A nanobody against Mini-ribonuclease 3

The starting design was a 115-residue nanobody that sat with all three CDR loops against a mostly helical patch of its target, Mini-ribonuclease 3 from Lachnospiraceae. All structures and binding effects described here were inferred by computation, not observed in experiments.

Target sequence: MEESVKQAAQYSPLVLAYLGDAVYELYIRERILDRGNQPVNRMHGQTVHYVKAETQAKLARYLEPGLTGEESSVFRRGRNAHANTMAKNASMIDYRFATAFEALVGYWRLSGKEERFRDLVGAGLEALEQEERQAHERKRN

Starting nanobody: QLQLVESGGGLVQAGGSMRLSCAASRNIALLVVGWHRQAPGKQRELVAKILGKSTDYADSVKGRFTISRDNTKNTVYLQMNSLKVEDTAVYYCAAYVWLDGEWYWGQGTQVTVSS

Folding the sequences together gives this model.
């Protein structure tokens, strides 16, 4: 356990994000399936909404203040992994935060921190869904 | 938008225990909530924080302090055991409201640990 944590932190942030991309998408697909059987095209559309960089960036911003010291280091390294490219627009800023989020997910996976991953990402997804409901209600007014 | 009110501070002998409470004006179940402290002449430092079921502690308080949350009462607690004189500080409750991008702070409660 402790040796796995040390090795996870030694991977480059892009390698962690490579793994985290798959782990997060699998989690999202399982979450969508848990809501009931649906046509696969509808499930695919729902998956895209949750895995796109904009959504991952919102999760990153939600989670950042709650991270431990080591997690914050992984997160910052992931956000800065594209240091050779300057952020030029909102899309690039979202991409950097999405990379930070995916690096964190990869870190949790390699560290065996499944419960922390599910707890924190679950809370983040609930917060996003609450925001979306509130935004919809404002439009109706 | 969010108001936080600390209570439970006071004077306690070294080795003793004390429980701080932080009452929030709205639901805090999905917020990052924590306790910070500022000792005389020092900068404010994180003591403990909670998000979901996950907790994090400063090294200096691990094993002695426990943060917890009662979402039905919109209240966060800090249980402080085995108190030391160096734990003397003003303790602040803080919560991060993600949609605002802002931390909200209480006014603080004094904890004084005497030898």
């Amino acid at each position: 356990m402790e040796e796995s944590v040390k090795q996870a932190a030694q991977y480059s942030p892009l390698v962690l994000a490579y793994l985290g991309d798959a782990v997060y998408e699998l989690y999202i697909r399982e979450r969508i399936l848990d809501r009931g059987n649906q046509p696969v095209n509808r499930m695919h559309g729902q998956t895209v909404h949750y895995v796109k960089a904009e959504t991952q960036a919102k999760l990153a911003r939600y989670l950042e203040p709650g991270l431990t010291g080591e997690e914050s280091s992984v997160f910052r390294r992931g956000r800065n992994a594209h240091a050779n490219t300057m952020a030029k627009n909102a899309s690039m800023i979202d991409y950097r935060f999405a990379t930070a989020f995916e690096a964190l997910v990869g870190y949790w996976r390699l560290s065996g921190k499944e419960e922390r991953f599910r707890d924190l990402v679950g809370a983040g997804l609930e917060a996003l869904e609450q925001e979306e409901r509130q935004a919809h209600e404002r439009k109706r007014n | 938008q969010l108001q936080l009110v600390e209570s439970g501070g006071g004077l306690v002998q070294a080795g003793g225990s004390m429980r701080l409470s932080c009452a929030a004006s709205r639901n805090i179940a999905l917020l990052v909530v924590g306790w910070h402290r500022q000792a005389p002449g020092k900068q404010r430092e994180l003591v403990a924080k909670i998000l979901g079921k996950s907790t994090d502690y400063a090294d200096s308080v691990k094993g002695r302090f426990t943060i917890s949350r009662d979402n039905t009462k919109n209240t966060v607690y800090l249980q402080m055991n085995s108190l030391k004189v160096e734990d003397t500080a003003v303790y602040y409750c803080a919560a991060y409201v993600w949609l605002d991008g802002e931390w909200y702070w209480g006014q603080g409660t004094q904890v004084t640990v005497s030898s």

Numbering is sequential along each chain and follows no antibody scheme. The nanobody's Val32, Lys49, Tyr96 and Trp103 gathered around target Pro65, while its Leu30, Leu51 and Trp98 met target Tyr62 and the helix carrying Leu120 and Ala127. Each candidate was made from the parent sequence, meaning the best design so far, and compared with it.

The first candidate changed tyrosine 96 to histidine in CDR3, where the tyrosine lay against target Pro65. It was predicted to bind better and became the parent sequence. Histidine kept the proline contact, while binder Leu30 lost touch with target Ala123 and binder Ser54 lost its hydrogen bond to target Arg116. A smaller ring may have fitted more easily, but the contacts did not explain the gain.

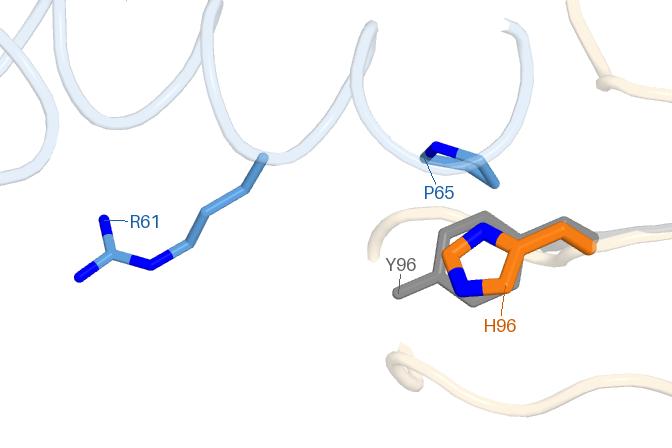
Tyrosine 96 (gray) to histidine (orange), with target Arg61 and Pro65 in blue. Dashes in these pictures mark polar contacts in a single prediction; a bond that most other predictions lack is treated as absent in the text.

The next combined leucine 30 to phenylalanine, valine 32 to alanine and aspartate 56 to serine. In CDR1, Leu30 touched target Glu126 and Ala127, and Val32 touched target Pro65 and Gly66; in CDR2, Asp56 met target Thr68. The candidate ranked far lower. No reliable bound arrangement emerged, and no single mutation could be blamed.

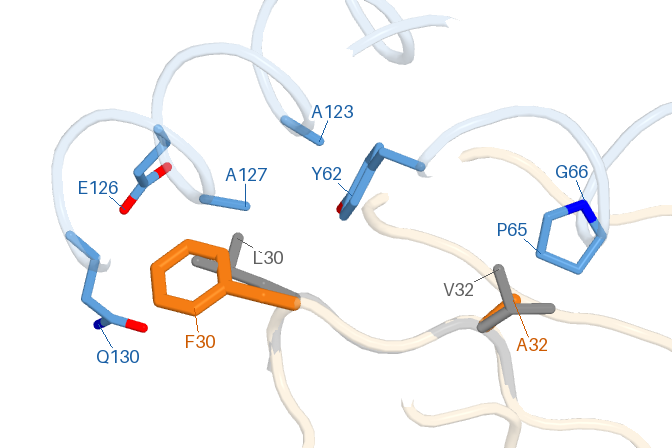
Leucine 30 to phenylalanine and valine 32 to alanine, overlaid on the parent's pose near target Tyr62, Pro65 and Ala127.

Leucine 30 to isoleucine altered a residue that, besides touching target Glu126 and Ala127, hydrogen-bonded through its backbone to target Tyr62. This was predicted to bind much worse. The hydrogen bond and Ala127 contact survived, and binder Leu51 gained target Leu63, but the Glu126 contact disappeared. Branching nearer the backbone probably fitted this helical surface poorly, despite the equal size.

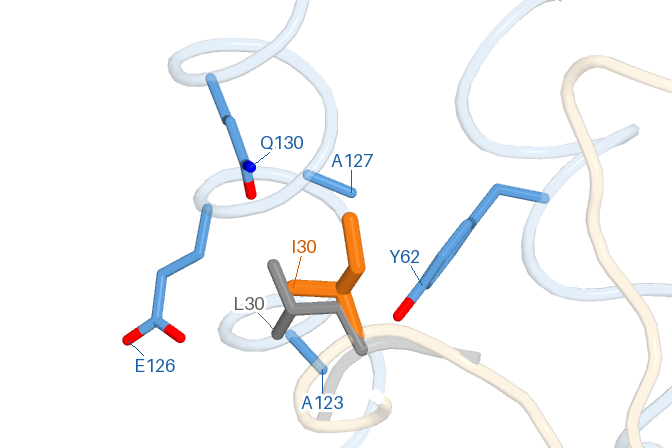
Leucine 30 to isoleucine, with target Tyr62, Glu126 and Ala127.

Aspartate 56 to glycine changed the residue resting on target Thr68. The candidate underperformed badly in silico and could not be placed with confidence. Losing the carboxylate, loosening the backbone, or both may have been responsible.

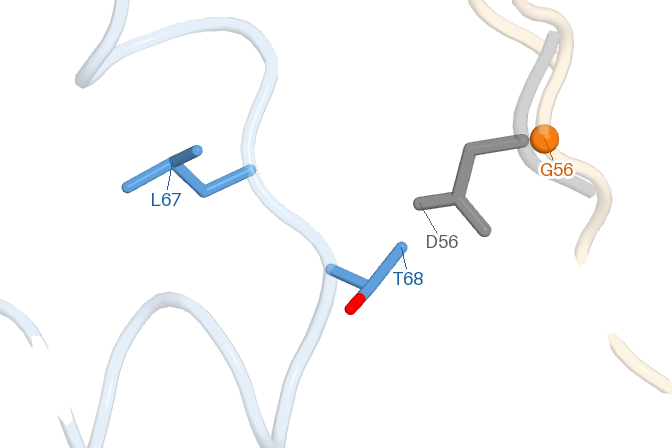
Aspartate 56 to glycine, with target Leu67 and Thr68.

Lysine 49 to glutamate reversed the charge of a CDR2 residue that hydrogen-bonded to the target backbone at Pro65 and Leu67 and lay against Gly66. By the model, it was far less likely to bind. Its placement was uncertain, plausibly because glutamate cannot donate hydrogen bonds to backbone carbonyls as lysine does.

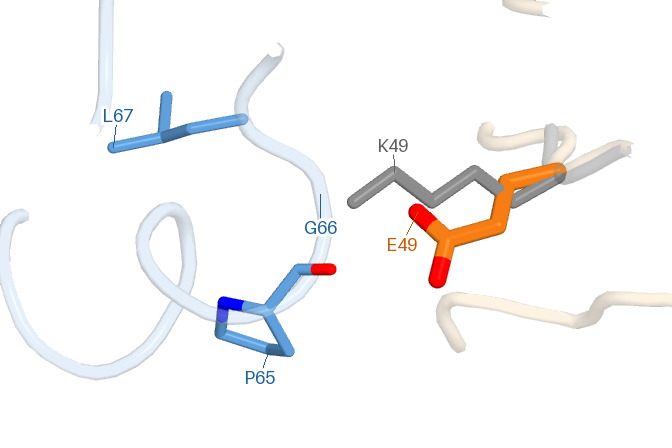
Lysine 49 to glutamate, overlaid on the parent's pose beside target Pro65, Gly66 and Leu67.

Another candidate joined leucine 30 to glutamate, lysine 49 to tyrosine and tryptophan 98 to valine. Leu30 and Lys49 had the contacts already described, while Trp98 in CDR3 hydrogen-bonded to the backbone of target Lys58 and touched that residue, Tyr62, Ala127, Leu128 and Glu131. It ranked far below the parent sequence. No convincing complex was found; three well-connected side chains had changed together, so their effects could not be separated.

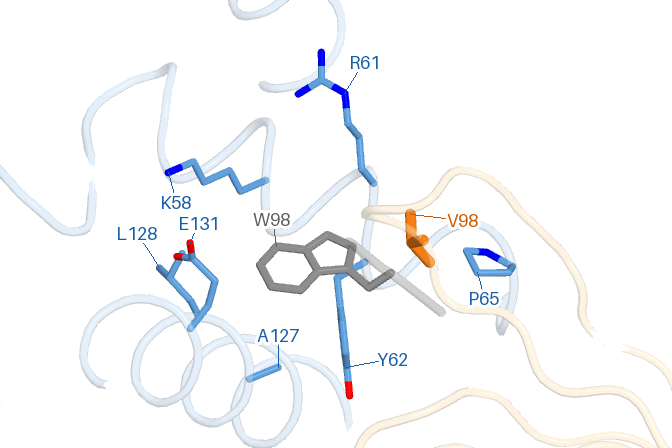
Tryptophan 98 to valine, overlaid on the parent's pose near target Lys58, Tyr62, Ala127 and Leu128.

Lysine 53 to arginine changed a CDR2 residue whose backbone hydrogen-bonded to target Asp119. It ranked about level and was not kept. Arginine formed a salt bridge with that aspartate, but the cost of shedding water and ordering a flexible side chain may have cancelled the benefit.

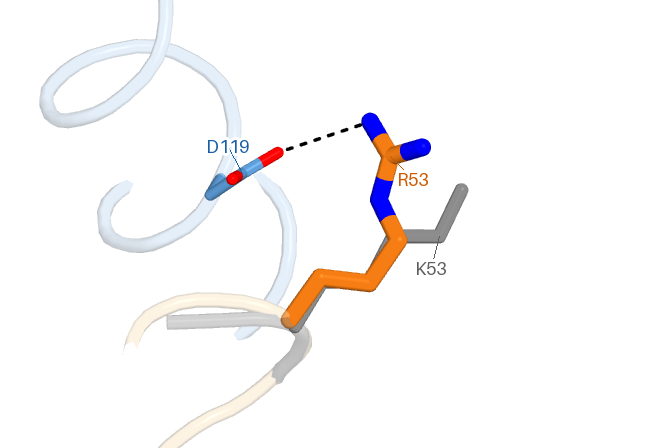
Lysine 53 to arginine, with target Asp119.

Glycine 52 to alanine added a methyl group where CDR2 only grazed target Asp119 and Ala123. It outperformed the parent sequence in silico and was carried forward. Alanine's own contacts were just as marginal, but binder Leu30 regained target Ala123. The benefit may have been indirect, through a less flexible loop.

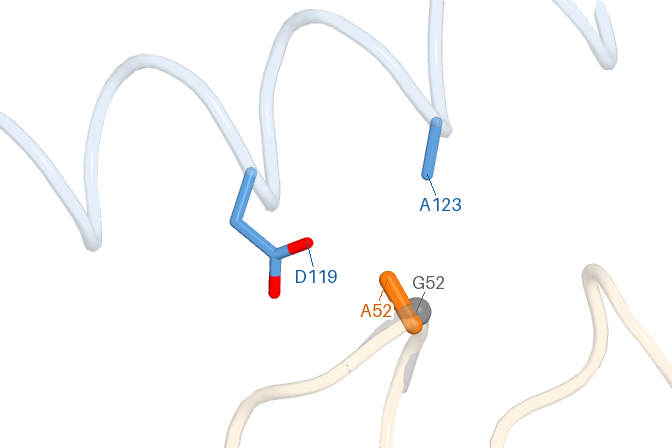
Glycine 52 to alanine, with target Asp119 and Ala123.

Lysine 49 to methionine put a neutral side chain of similar length where the lysine hydrogen-bonded to the backbone of target Pro65 and Leu67. The candidate ranked much lower, and the model could not settle on how it bound. This suggested that the position depended on lysine's charged amino group, and that reach alone was not enough.

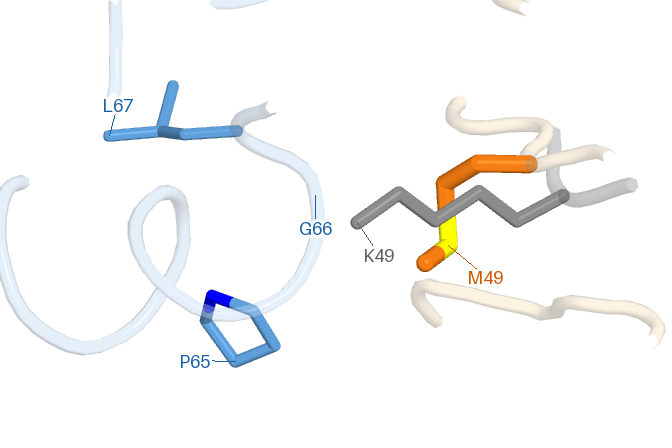
Lysine 49 to methionine, with target Pro65, Gly66 and Leu67.

Leucine 30 to lysine, serine 54 to lysine and aspartate 56 to proline came together. Leu30 now touched target Ala123, Glu126 and Ala127, Ser54 hydrogen-bonded to target Asp119 through both side chain and backbone, and Asp56 met target Thr68. The candidate was predicted to bind far worse. It had no dependable placement, which could reflect lost packing, lost hydrogen bonding or backbone strain from proline.

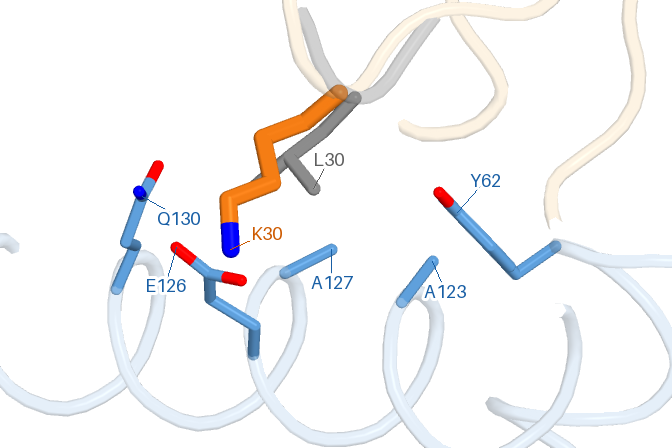
Leucine 30 to lysine, overlaid on the parent's pose near target Tyr62, Ala123, Glu126 and Ala127.

The next candidate carried valine 32 to leucine, lysine 53 to tyrosine and valine 97 to asparagine. Val32 rested on target Pro65 and Gly66, Lys53 lay against target Asp119 and hydrogen-bonded to it through its backbone, and Val97 in CDR3 made no lasting contact. By the model, this candidate was more likely to bind, and all three mutations were kept. Leu32 covered the same two residues and Tyr53 retained the backbone hydrogen bond, while binder Trp98 lost its packing against target Lys58. Leucine may have filled its space more fully, but no mutation could be credited alone.

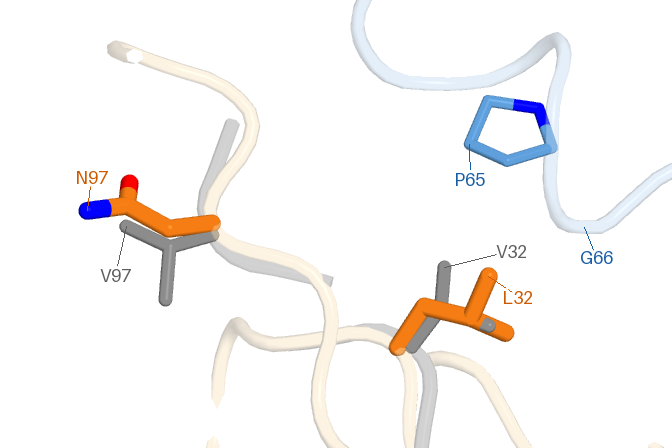
Valine 32 to leucine and valine 97 to asparagine, with target Pro65 and Gly66.

Leucine 51 to phenylalanine enlarged a CDR2 side chain nestled among target Tyr62, Leu63 and Leu120. It underperformed in silico by a wide margin. The ring kept those contacts and reached target Gly66, and binder Tyr53 and Trp98 gained packing against target Asp119 and Lys58, respectively. However, binder Leu32 and Lys49 both lost target Gly66, and Lys49 lost its hydrogen bond to target Pro65. The extra bulk probably displaced its neighbours.

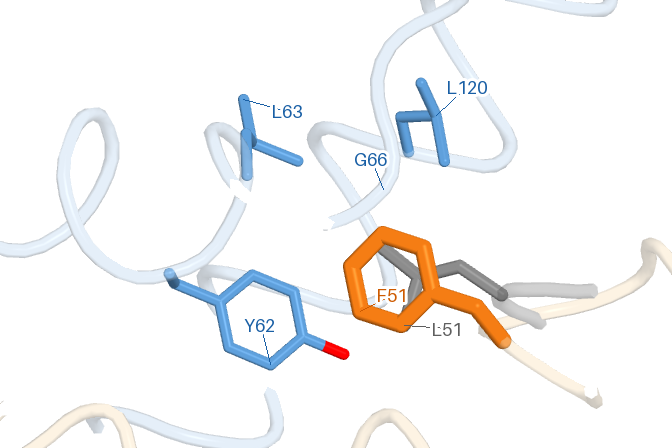
Leucine 51 to phenylalanine, with target Tyr62, Leu63, Gly66 and Leu120.

Aspartate 56 to asparagine exchanged the carboxylate beside target Thr68 for an amide. It was predicted to bind worse. Asparagine only brushed target Leu67 and Thr68. Since the two side chains are nearly the same shape, the charge or hydrogen-bonding pattern likely mattered, which would also fit the larger loss with glycine.

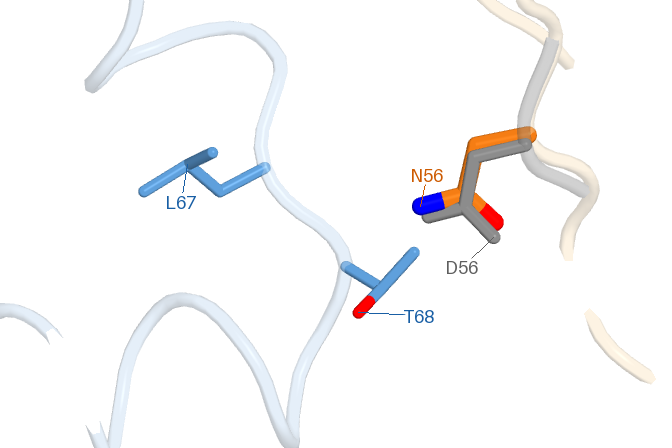
Aspartate 56 to asparagine, with target Leu67 and Thr68.

Leucine 51 to threonine put a smaller, polar residue where the leucine met target Tyr62, Leu63 and Leu120. It ranked far lower. Threonine made no consistent contact, binder Leu30 lost target Ala123, and binder Leu32 and Lys49 lost target Gly66. New contacts from binder Tyr53 to target Leu120, and from binder Trp98 to target Lys58 and Glu131, apparently could not make up for an unfilled hydrophobic patch.

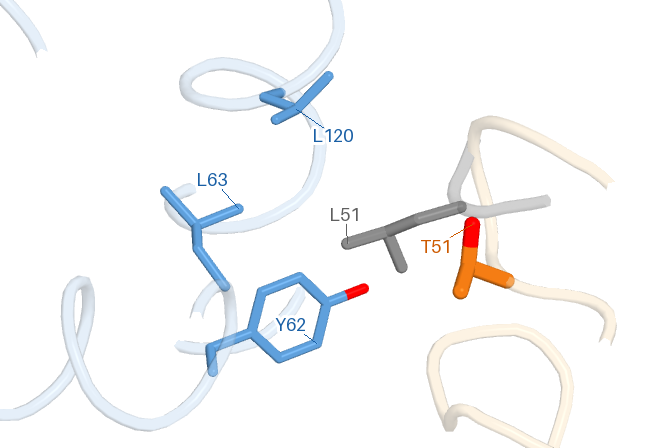
Leucine 51 to threonine, with target Tyr62, Leu63 and Leu120.

Lysine 49 to serine placed a short hydroxyl side chain where the lysine reached target Pro65, Gly66 and Leu67. By the model, the candidate was much less likely to bind. Its position on the target was unresolved. Serine can donate a hydrogen bond, but it is uncharged and was probably too short to reach the target backbone.

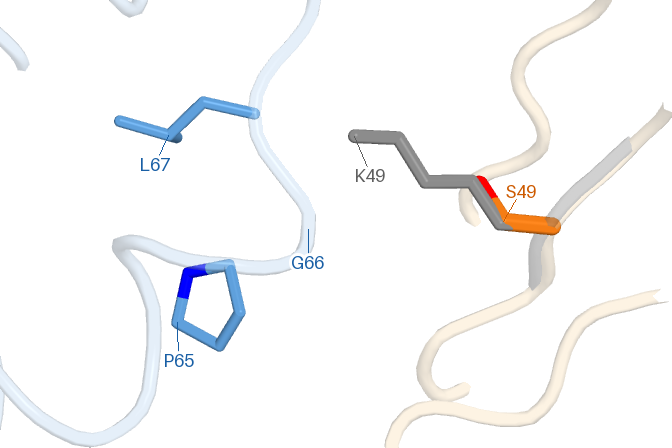
Lysine 49 to serine, overlaid on the parent's pose beside target Pro65, Gly66 and Leu67.

The best design overall carried valine 32 to leucine, glycine 52 to alanine, lysine 53 to tyrosine, tyrosine 96 to histidine and valine 97 to asparagine. It was predicted to bind far better than the starting design, and its interface was modelled with confidence.

Final nanobody: QLQLVESGGGLVQAGGSMRLSCAASRNIALLLVGWHRQAPGKQRELVAKILAYSTDYADSVKGRFTISRDNTKNTVYLQMNSLKVEDTAVYYCAAHNWLDGEWYWGQGTQVTVSS

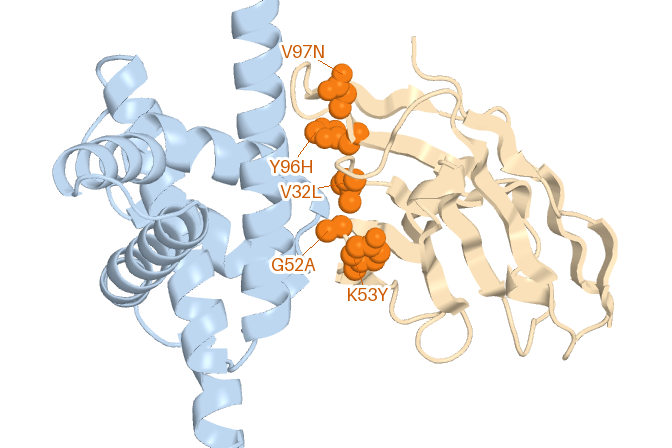
The final complex, with the target in pale blue, the nanobody in pale orange and the side chains that differ from the start as orange spheres.

The predictions favored a binder that covered the target's helical patch with well-fitted hydrophobic side chains. On the binder, that meant leucine at 51 against target Tyr62, Leu63 and Leu120, and leucine at 30 along target Ala123, Glu126 and Ala127. Binder Trp98 covered target Tyr62, Ala127 and Leu128, though it was never changed alone. Around target Pro65, histidine was preferred to tyrosine at binder position 96, and leucine was accommodated at 32.

Among the binder's polar residues, the predictions favored lysine at 49 for the backbone of target Pro65 and Leu67, and aspartate at 56 beside target Thr68. Binder Ser54 and the backbone at position 53 held target Asp119, with several side chains tolerated at 53 and alanine preferred to glycine at 52. The changes to avoid, by the model, were replacing Lys49, removing the charge of Asp56, moving the branch point of Leu30, and making Leu51 either bulkier or small and polar.